# Shaping a minibinder against a Streptomyces polyketide cyclase

The target is a polyketide cyclase from Streptomyces, or possibly one domain of it: MTVEVLPPDVRDEWEASWYRERLDDPALLDQAVVVVVGGSRHMVVPRGGRRRGGALSVGDVAVIWLLRDALAGLEGFPDVRVRWATHPDSCHAIEWGDPVPNTDDDRVRGRYFGYSDRAIVAYAEEMASREQ

The starting minibinder has this sequence: ESPLKDLSDEEVETLEAFLREAGRDPQKADRLLESMLVKRFGSKEKAREMMAKVAQAFQKYGLGEGASREEIREVLSKV

Predicted starting complex, target first:
């Protein structure tokens, strides 16, 4: 299993478009990279503007140190660290930036990830409608 | 034979702390586990390898906050 860090290309446009619609500062995407793990591509967006940090779920623990080390050398990804899961229903993760809020409050989390107020409201309305 | 057989009481206490902190303060949990394993294995490279194996074992068997010392020793004896 290998880990690569690549600039985004056309294959990543769906994920880039998702962030562009939601980030308060879409210019952060100019500094985003794509992490490739076992052929799966994941866009990671640096800290900046309102965005205090981010996280990437890790399904295969065997590559976790390669992932951590690959991101730790990049500008915009301070304090890259591992969050270890201790239950089979959760995944290990690589996190960067300020500590991720330990809360279920979507507004607090959305502000941490640097999403616009409009995006946060839209997400909250979407989640409320799914409960019905 | 597991490289994590015959854990000391101090090592088990650190693993208890790791399990408490993993969901509350992931950086502290990571530092606790790394420090213990560096001391035990003598290198950061080997410690990182073993951290992944320890975490995988705890994840697989669902050991969380409140796991007994006996459960911790038993799970890691299988690593």
């Amino acid at each position: 299993m290998t880990v690569e860090v690549l600039p985004p290309d056309v294959r990543d446009e769906w994920e880039a478009s998702w962030y562009r619609e939601r980030l308060d500062d879409p210019a952060l995407l100019d500094q985003a990279v794509v992490v490739v793990v076992g052929g799966s591509r994941h866009m990671v967006v640096p800290r900046g503007g309102r965005r205090r940090g981010g996280a990437l779920s890790v399904g295969d623990v065997a590559v976790i140190w390669l992932l951590r080390d690959a991101l730790a050398g990049l500008e915009g990804f301070p304090d890259v660290r591992v969050r270890w899961a201790t239950h089979p229903d959760s995944c290990h993760a690589i996190e960067w930036g300020d500590p991720v809020p330990n809360t279920d409050d979507d507004r607090v989390r959305g502000r941490y990830f640097g999403y616009s107020d409009r995006a946060i409201v839209a997400y909250a309305e979407e989640m409320a409608s799914r409960e019905q | 034979e597991s490289p994590l057989k015959d854990l000391s009481d101090e090592e088990v206490e650190t693993l208890e702390a790791f399990l408490r902190e993993a969901g509350r303060d992931p950086q502290k949990a990571d530092r606790l586990l790394e420090s213990m394993l560096v001391k035990r294995f003598g290198s950061k490279e080997k410690a990182r390898e073993m951290m992944a194996k320890v975490a995988q074992a705890f994840q697989k068997y669902g050991l969380g906050e409140g796991a007994s010392r006996e459960e911790i020793r038993e799970v890691l004896s299988k690593v």

All structures and binding effects described here are computed predictions, not experimental measurements.

## Helix 2 and the target's strand

The first variant changes Asp30 to Asn in the binder's helix 2, and it is predicted to grip the target better. Asp30 hydrogen-bonds to target Trp84. Asn30 keeps that bond and also bonds to the backbone of target Val82, probably because an amide can donate hydrogen bonds where a carboxylate only accepts them. Binder Ala52 also takes over from Met51 in packing against target Trp84. This variant becomes the baseline, the best design so far, on which further mutations are made.

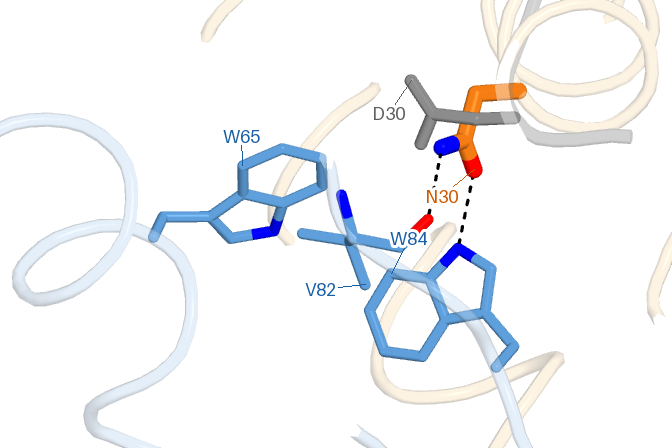
Asp30 to Asn, with the old side chain in gray, the new one in orange, and target Trp65, Val82 and Trp84 in blue. These views use one predicted model apiece and draw its polar contacts as dashes; the text goes by what most predictions agree on, which may be fewer bonds.

Swapped into the baseline together, Gln27 to Trp and Leu63 to His severely impair predicted binding. Gln27 in helix 2 rests against target Arg81, while Leu63, in a loop, only grazes target Thr86. The variant cannot be placed reliably on the target, and neither mutation can be singled out as the cause.

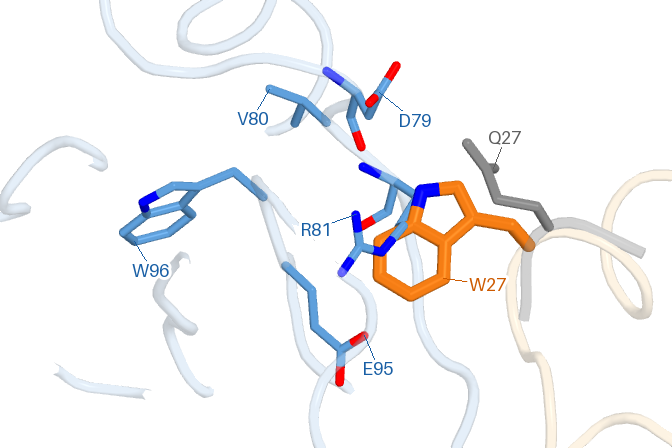
Gln27 to Trp, overlaid on the baseline pose near target Asp79, Arg81 and Glu95.

According to the prediction, the variant with Gln27 to Met and Ala55 to Ile binds far worse than the baseline. Ala55 in helix 3 sits against target Trp84, where a branched isoleucine may not fit. Replacing Gln27 beside target Arg81 could equally be responsible, and there is no dependable pose to settle the matter.

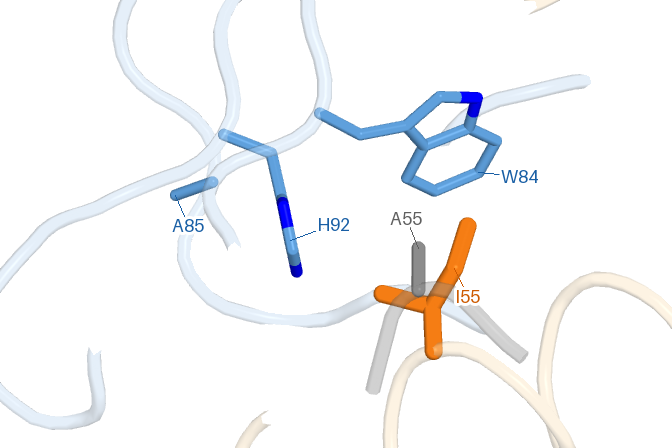
Ala55 to Ile beside target Trp84, Ala85 and His92.

## Along the target's strand and adjoining loop

Mutating Gln59 to Arg strongly destabilizes the modelled complex. From helix 3, Gln59 packs against target Ala85 and His92, and hydrogen-bonds to that histidine and to the backbone of target Ser90. In this variant the binder sits differently and the arginine finds no lasting partner, so the cost may reflect the altered pose as well as the lost glutamine contacts.

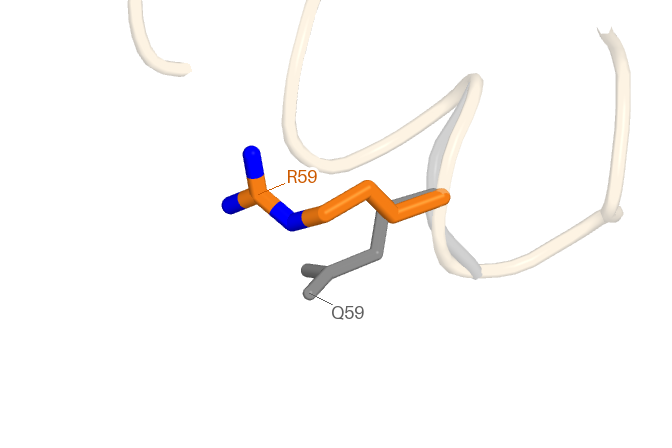
Gln59 to Arg, with the old binder overlaid on the new pose and no target residue near enough to draw.

With Asn30 to Trp, the binder is expected to grip the target far worse. No reliable pose emerges. A bulky indole probably cannot reproduce the small amide's hydrogen bonds to target Val82 and Trp84.

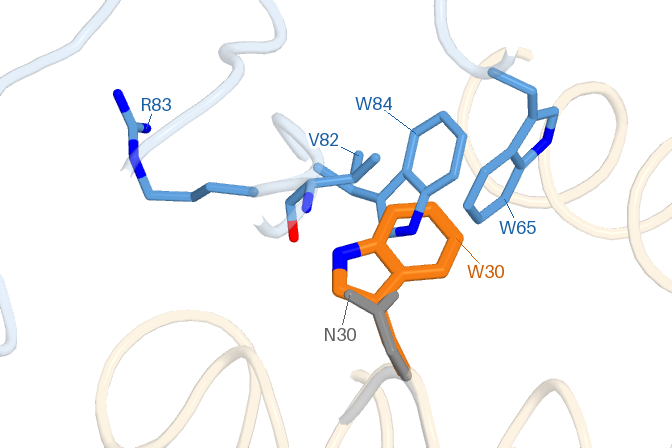
Asn30 to Trp, overlaid on the baseline pose near target Trp65, Val82, Arg83 and Trp84.

Introducing Pro26 to Ile and Gln59 to Asn sharply weakens predicted binding. Pro26 in helix 2 leans on target Arg83. Asparagine keeps the amide at binder position 59 but is a carbon shorter, so it may fall short of target Ser90 and His92. With paired mutations and an uncertain pose, that remains a guess.

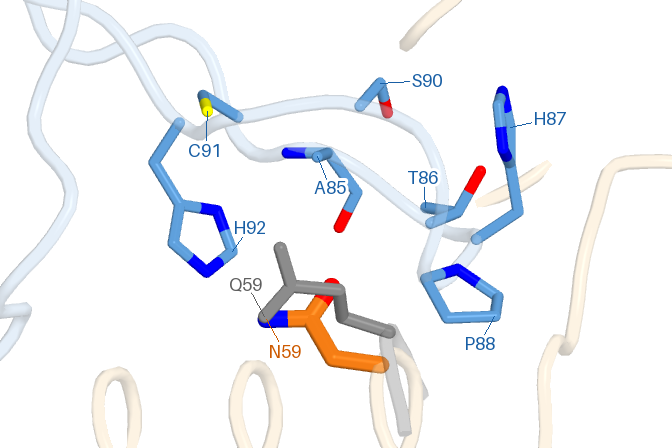
Gln59 to Asn, overlaid on the baseline pose near target Ala85, Ser90 and His92.

The Leu63 to Gly variant is predicted to bind far worse than the baseline. It has no trustworthy pose, and the leucine's light touch on target Thr86 hardly explains so large a loss. Glycine may loosen the binder's loop or remove support from its fold.

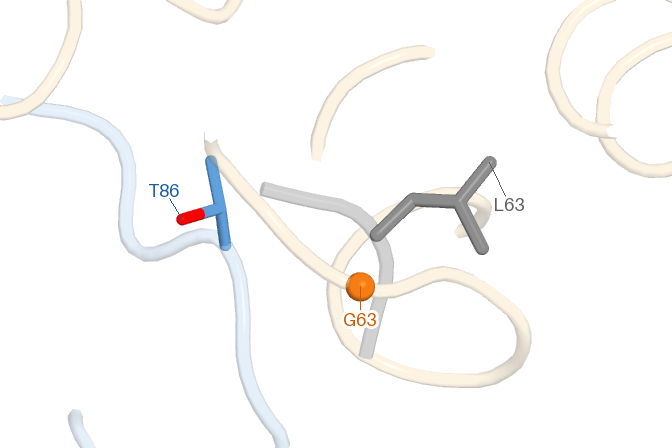
Leu63 to Gly, overlaid on the baseline pose beside target Thr86.

Changing Asn30 to Ile greatly destabilizes the computed complex. The binder's placement becomes uncertain. Isoleucine is much closer to asparagine in size than tryptophan is, but its side chain cannot hydrogen-bond to target Val82 or Trp84, which suggests that polarity matters here.

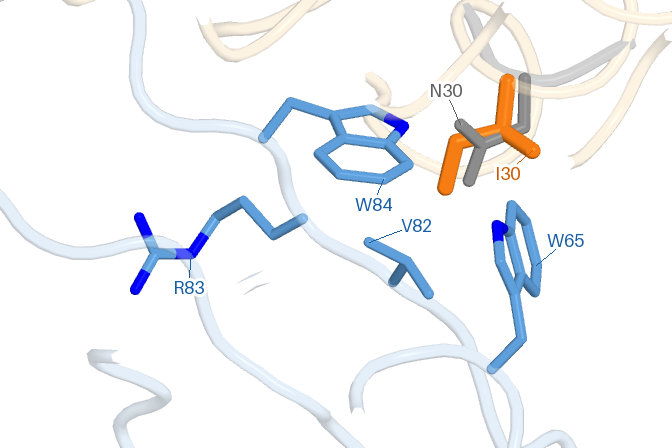
Asn30 to Ile, overlaid on the baseline pose near target Val82, Arg83 and Trp84.

With Pro26 to Asn, the binder's predicted grip is worse. Both residues pack against target Arg83, so the contacts do not explain the drop. Proline's rigid ring may help shape this part of helix 2.

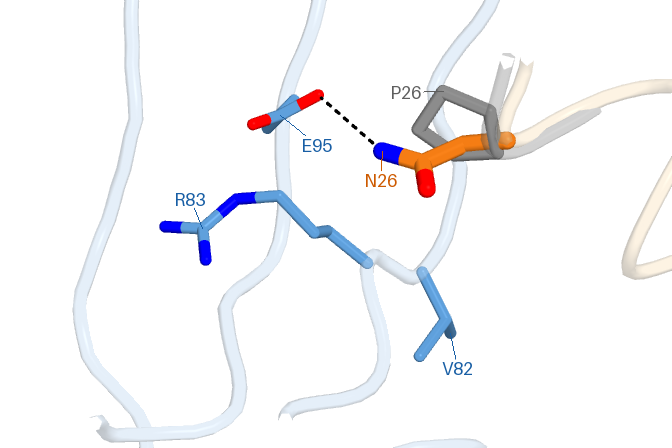
Pro26 to Asn beside target Val82, Arg83 and Glu95.

Placed in the baseline, Gln59 to Glu badly impairs modelled binding. Glutamate has nearly the shape of glutamine, yet no convincing pose is found. Its negative charge, or its inability to donate a hydrogen bond, may suit the target's loop around Ser90 and His92 poorly.

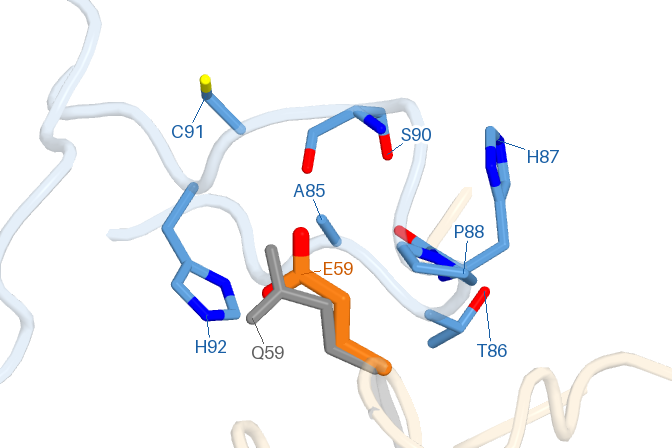
Gln59 to Glu, overlaid on the baseline pose near target Ala85, Ser90 and His92.

## Around the target's tryptophans

The prediction has the Phe18 to Trp variant binding worse than the baseline. Phe18 in helix 1 lies against target Trp84. The larger ring keeps that contact and reaches target Thr86, which binder Gln59 now touches too. The added contacts do not account for the loss, a reminder that touching more surface need not mean a better fit.

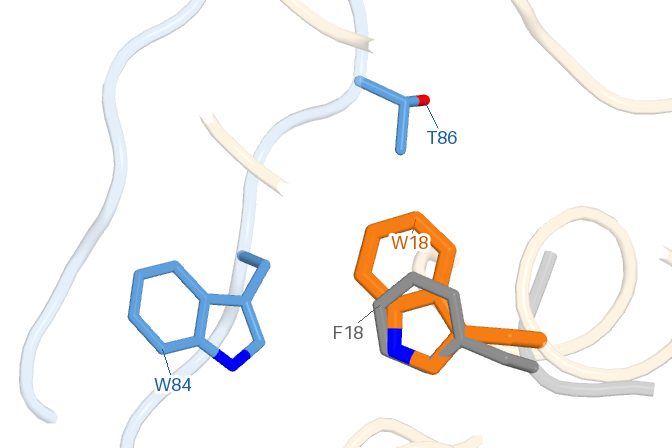
Phe18 to Trp beside target Trp84 and Thr86.

Together, Ala52 to Met and Gln56 to Glu stabilize the predicted complex. Both lie in helix 3. Where Ala52 touches target Trp84, Met52 reaches across Val61, Ala62, Ile64 and Trp65 on the target's helix. Gln56 only brushes target Val61 and His92, whereas Glu56 settles against that valine, and binder Met51 regains its contact with target Trp84.

A flexible, nonpolar methionine covering a hydrophobic patch is a plausible explanation, though neither mutation is tested alone. Both join Asn30 in the new baseline.

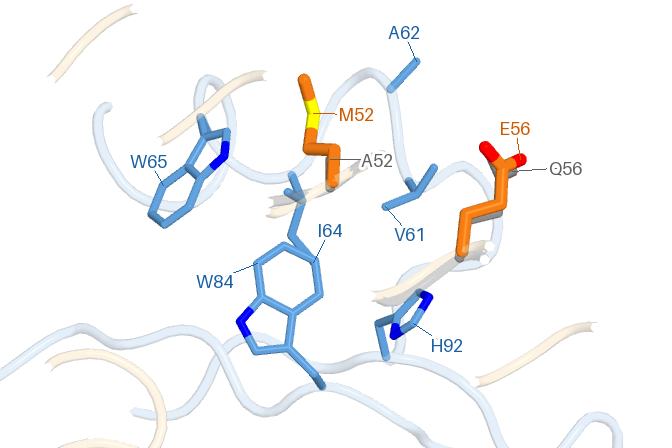
Ala52 to Met and Gln56 to Glu among target Val61, Ala62, Ile64, Trp65, Trp84 and His92.

## The rim and the target's loops

With Gly62 to Val and Gly64 to His, the binder is predicted to hold the target far more weakly. These loop glycines skim target Thr86 and His87, and Gly62 also grazes target Pro88. The variant lacks a clear pose. Larger side chains may crowd the target, or the binder's loop may need backbone angles that glycine adopts most easily.

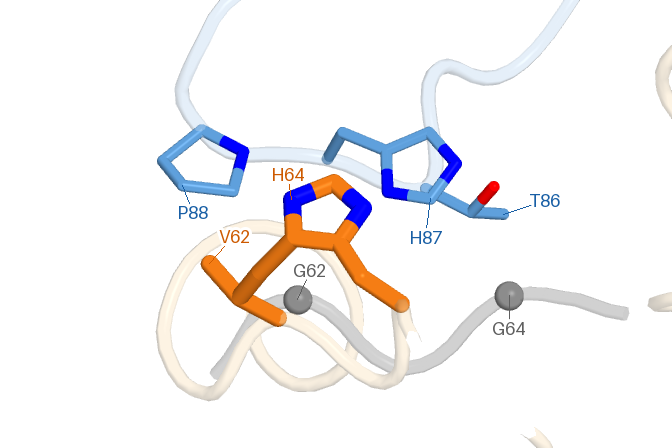
Gly62 to Val and Gly64 to His, overlaid on the baseline pose near target Thr86, His87 and Pro88.

Swapped into the baseline, Arg24 to Met greatly reduces predicted binding. Arg24 in helix 1 only just reaches target Asn102, and methionine makes no stable contact. Farther away, binder Met51 loses target Trp84 and binder Met52 loses target Ala62. The arginine may therefore matter indirectly, through its charge or by supporting the binder's fold.

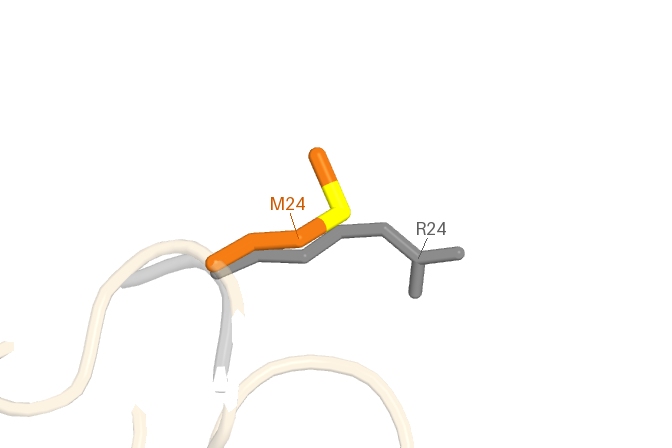
Arg24 to Met, with the old binder overlaid on the new pose and no target residue within drawing range.

According to the prediction, the Lys60 to Arg variant binds about as well as the baseline. Either side chain carries a positive charge and makes only glancing contact with target Pro88 from helix 3, so little changes. The baseline keeps Lys60.

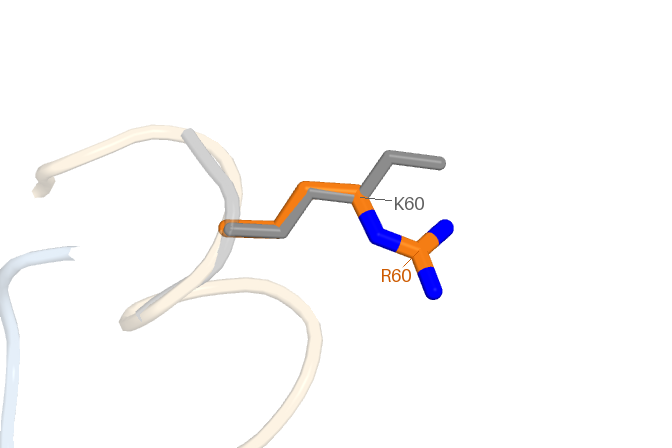
Lys60 to Arg, with no target residue close enough to show.

Combining Arg24 to Lys with Phe58 to Gln strongly destabilizes the modelled complex. The faint contacts of Arg24 with target Asn102 and of Phe58, in helix 3, with target Thr86 disappear, and the pose shifts. Binder Met51 no longer packs against target Trp84, nor binder Gln59 against target His92, and a backbone hydrogen bond between binder Leu63 and target Thr86 breaks. Either original residue might help hold the binder in shape, but the pair does not reveal which.

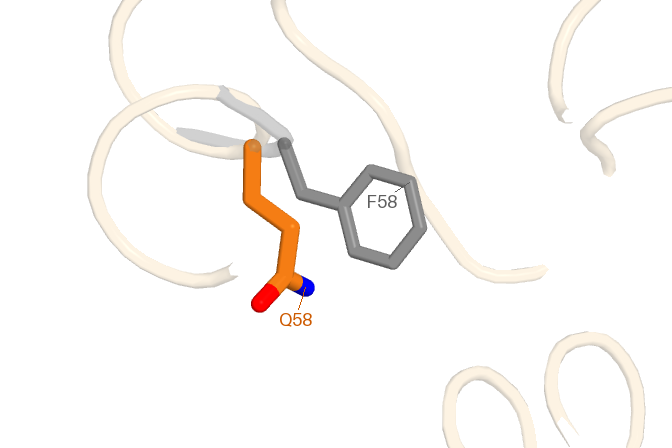
Phe58 to Gln, with the old binder overlaid on the new pose and no target residue near enough to show.

With Pro26 to Ala and Gln59 to Glu, the expected grip is far worse. The mutations remove the proline ring beside target Arg83 and the amide that bonds to target Ser90 and His92, and no reliable pose remains. Glu59 alone is very damaging on the earlier baseline, so this result says little about alanine.

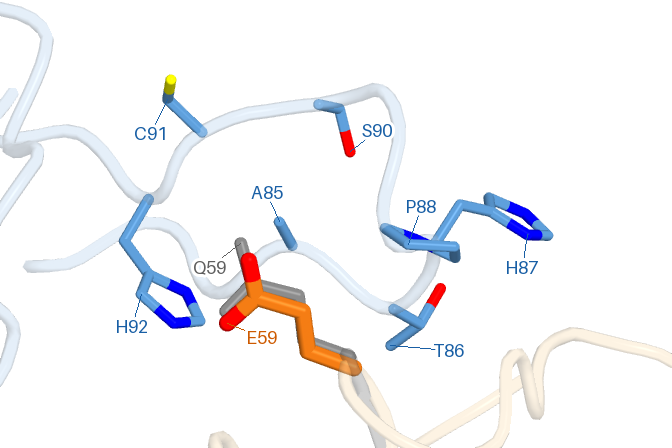
Gln59 to Glu, overlaid on the baseline pose beside the target's Ala85 to His92 loop.

Swapped into the current baseline, Gln59 to Arg boosts predicted binding. Arg59 keeps the packing against target Ala85 and His92 and adds target Pro88, bonding to that proline's backbone in place of glutamine's bonds to target Ser90 and His92. Binder Glu56 now hydrogen-bonds to target His92, while the backbone bond between binder Leu63 and target Thr86 is lost.

The same mutation fares far worse on the earlier baseline, which lacks only Met52 and Glu56. Those residues may steady helix 3 so that the long arginine can reach the target's loop, with Glu56 taking over the bond to the histidine. Arg59 is kept.

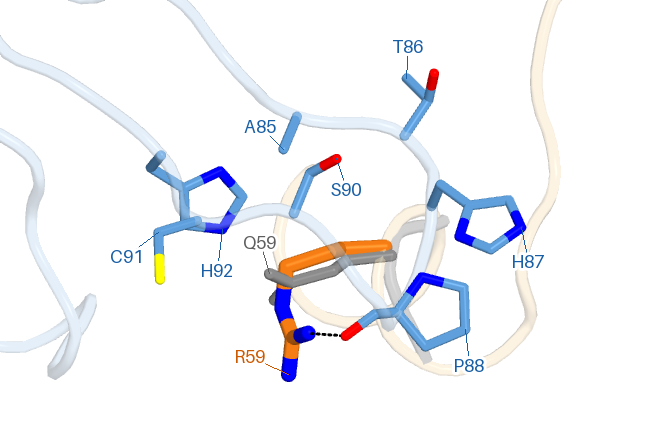
Gln59 to Arg beside target Ala85, Pro88, Ser90 and His92.

## The whole interface

The best design combines Asp30 to Asn, Ala52 to Met, Gln56 to Glu and Gln59 to Arg. It is predicted to bind far better than the starting design, and its interface is modelled with confidence.

Its sequence is: ESPLKDLSDEEVETLEAFLREAGRDPQKANRLLESMLVKRFGSKEKAREMMMKVAEAFRKYGLGEGASREEIREVLSKV

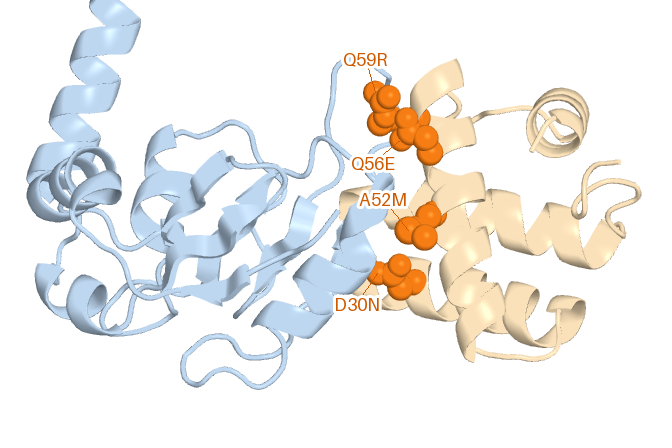
The final complex, with the target in pale blue, the binder in pale orange and the side chains that differ from the start as orange spheres.

The predictions favor a binder that covers the target's Trp65 and Trp84 with nonpolar side chains, here Phe18, Met51, Met52 and Ala55, with Met52 extending over the neighboring helical patch. Binder Arg48, never varied, also contacts target Trp65 and forms a salt bridge with target Asp69.

Along the target's strand, they favor a small amide at binder position 30, able to bond to target Val82 and Trp84, with Pro26 and Gln27 resting on target Arg83 and Arg81. At the target's loop, they favor a long hydrogen-bond donor at binder position 59: glutamine, or better still arginine once Met52 and Glu56 are present.

They disfavor hydrophobic replacements at binder position 30, glutamate at 59, tryptophan at 18 and asparagine at 26. They also argue against treating the rim as free to change, since Arg24, Leu63 and the loop glycines hardly touch the target, yet every variant that alters them is predicted to bind far worse.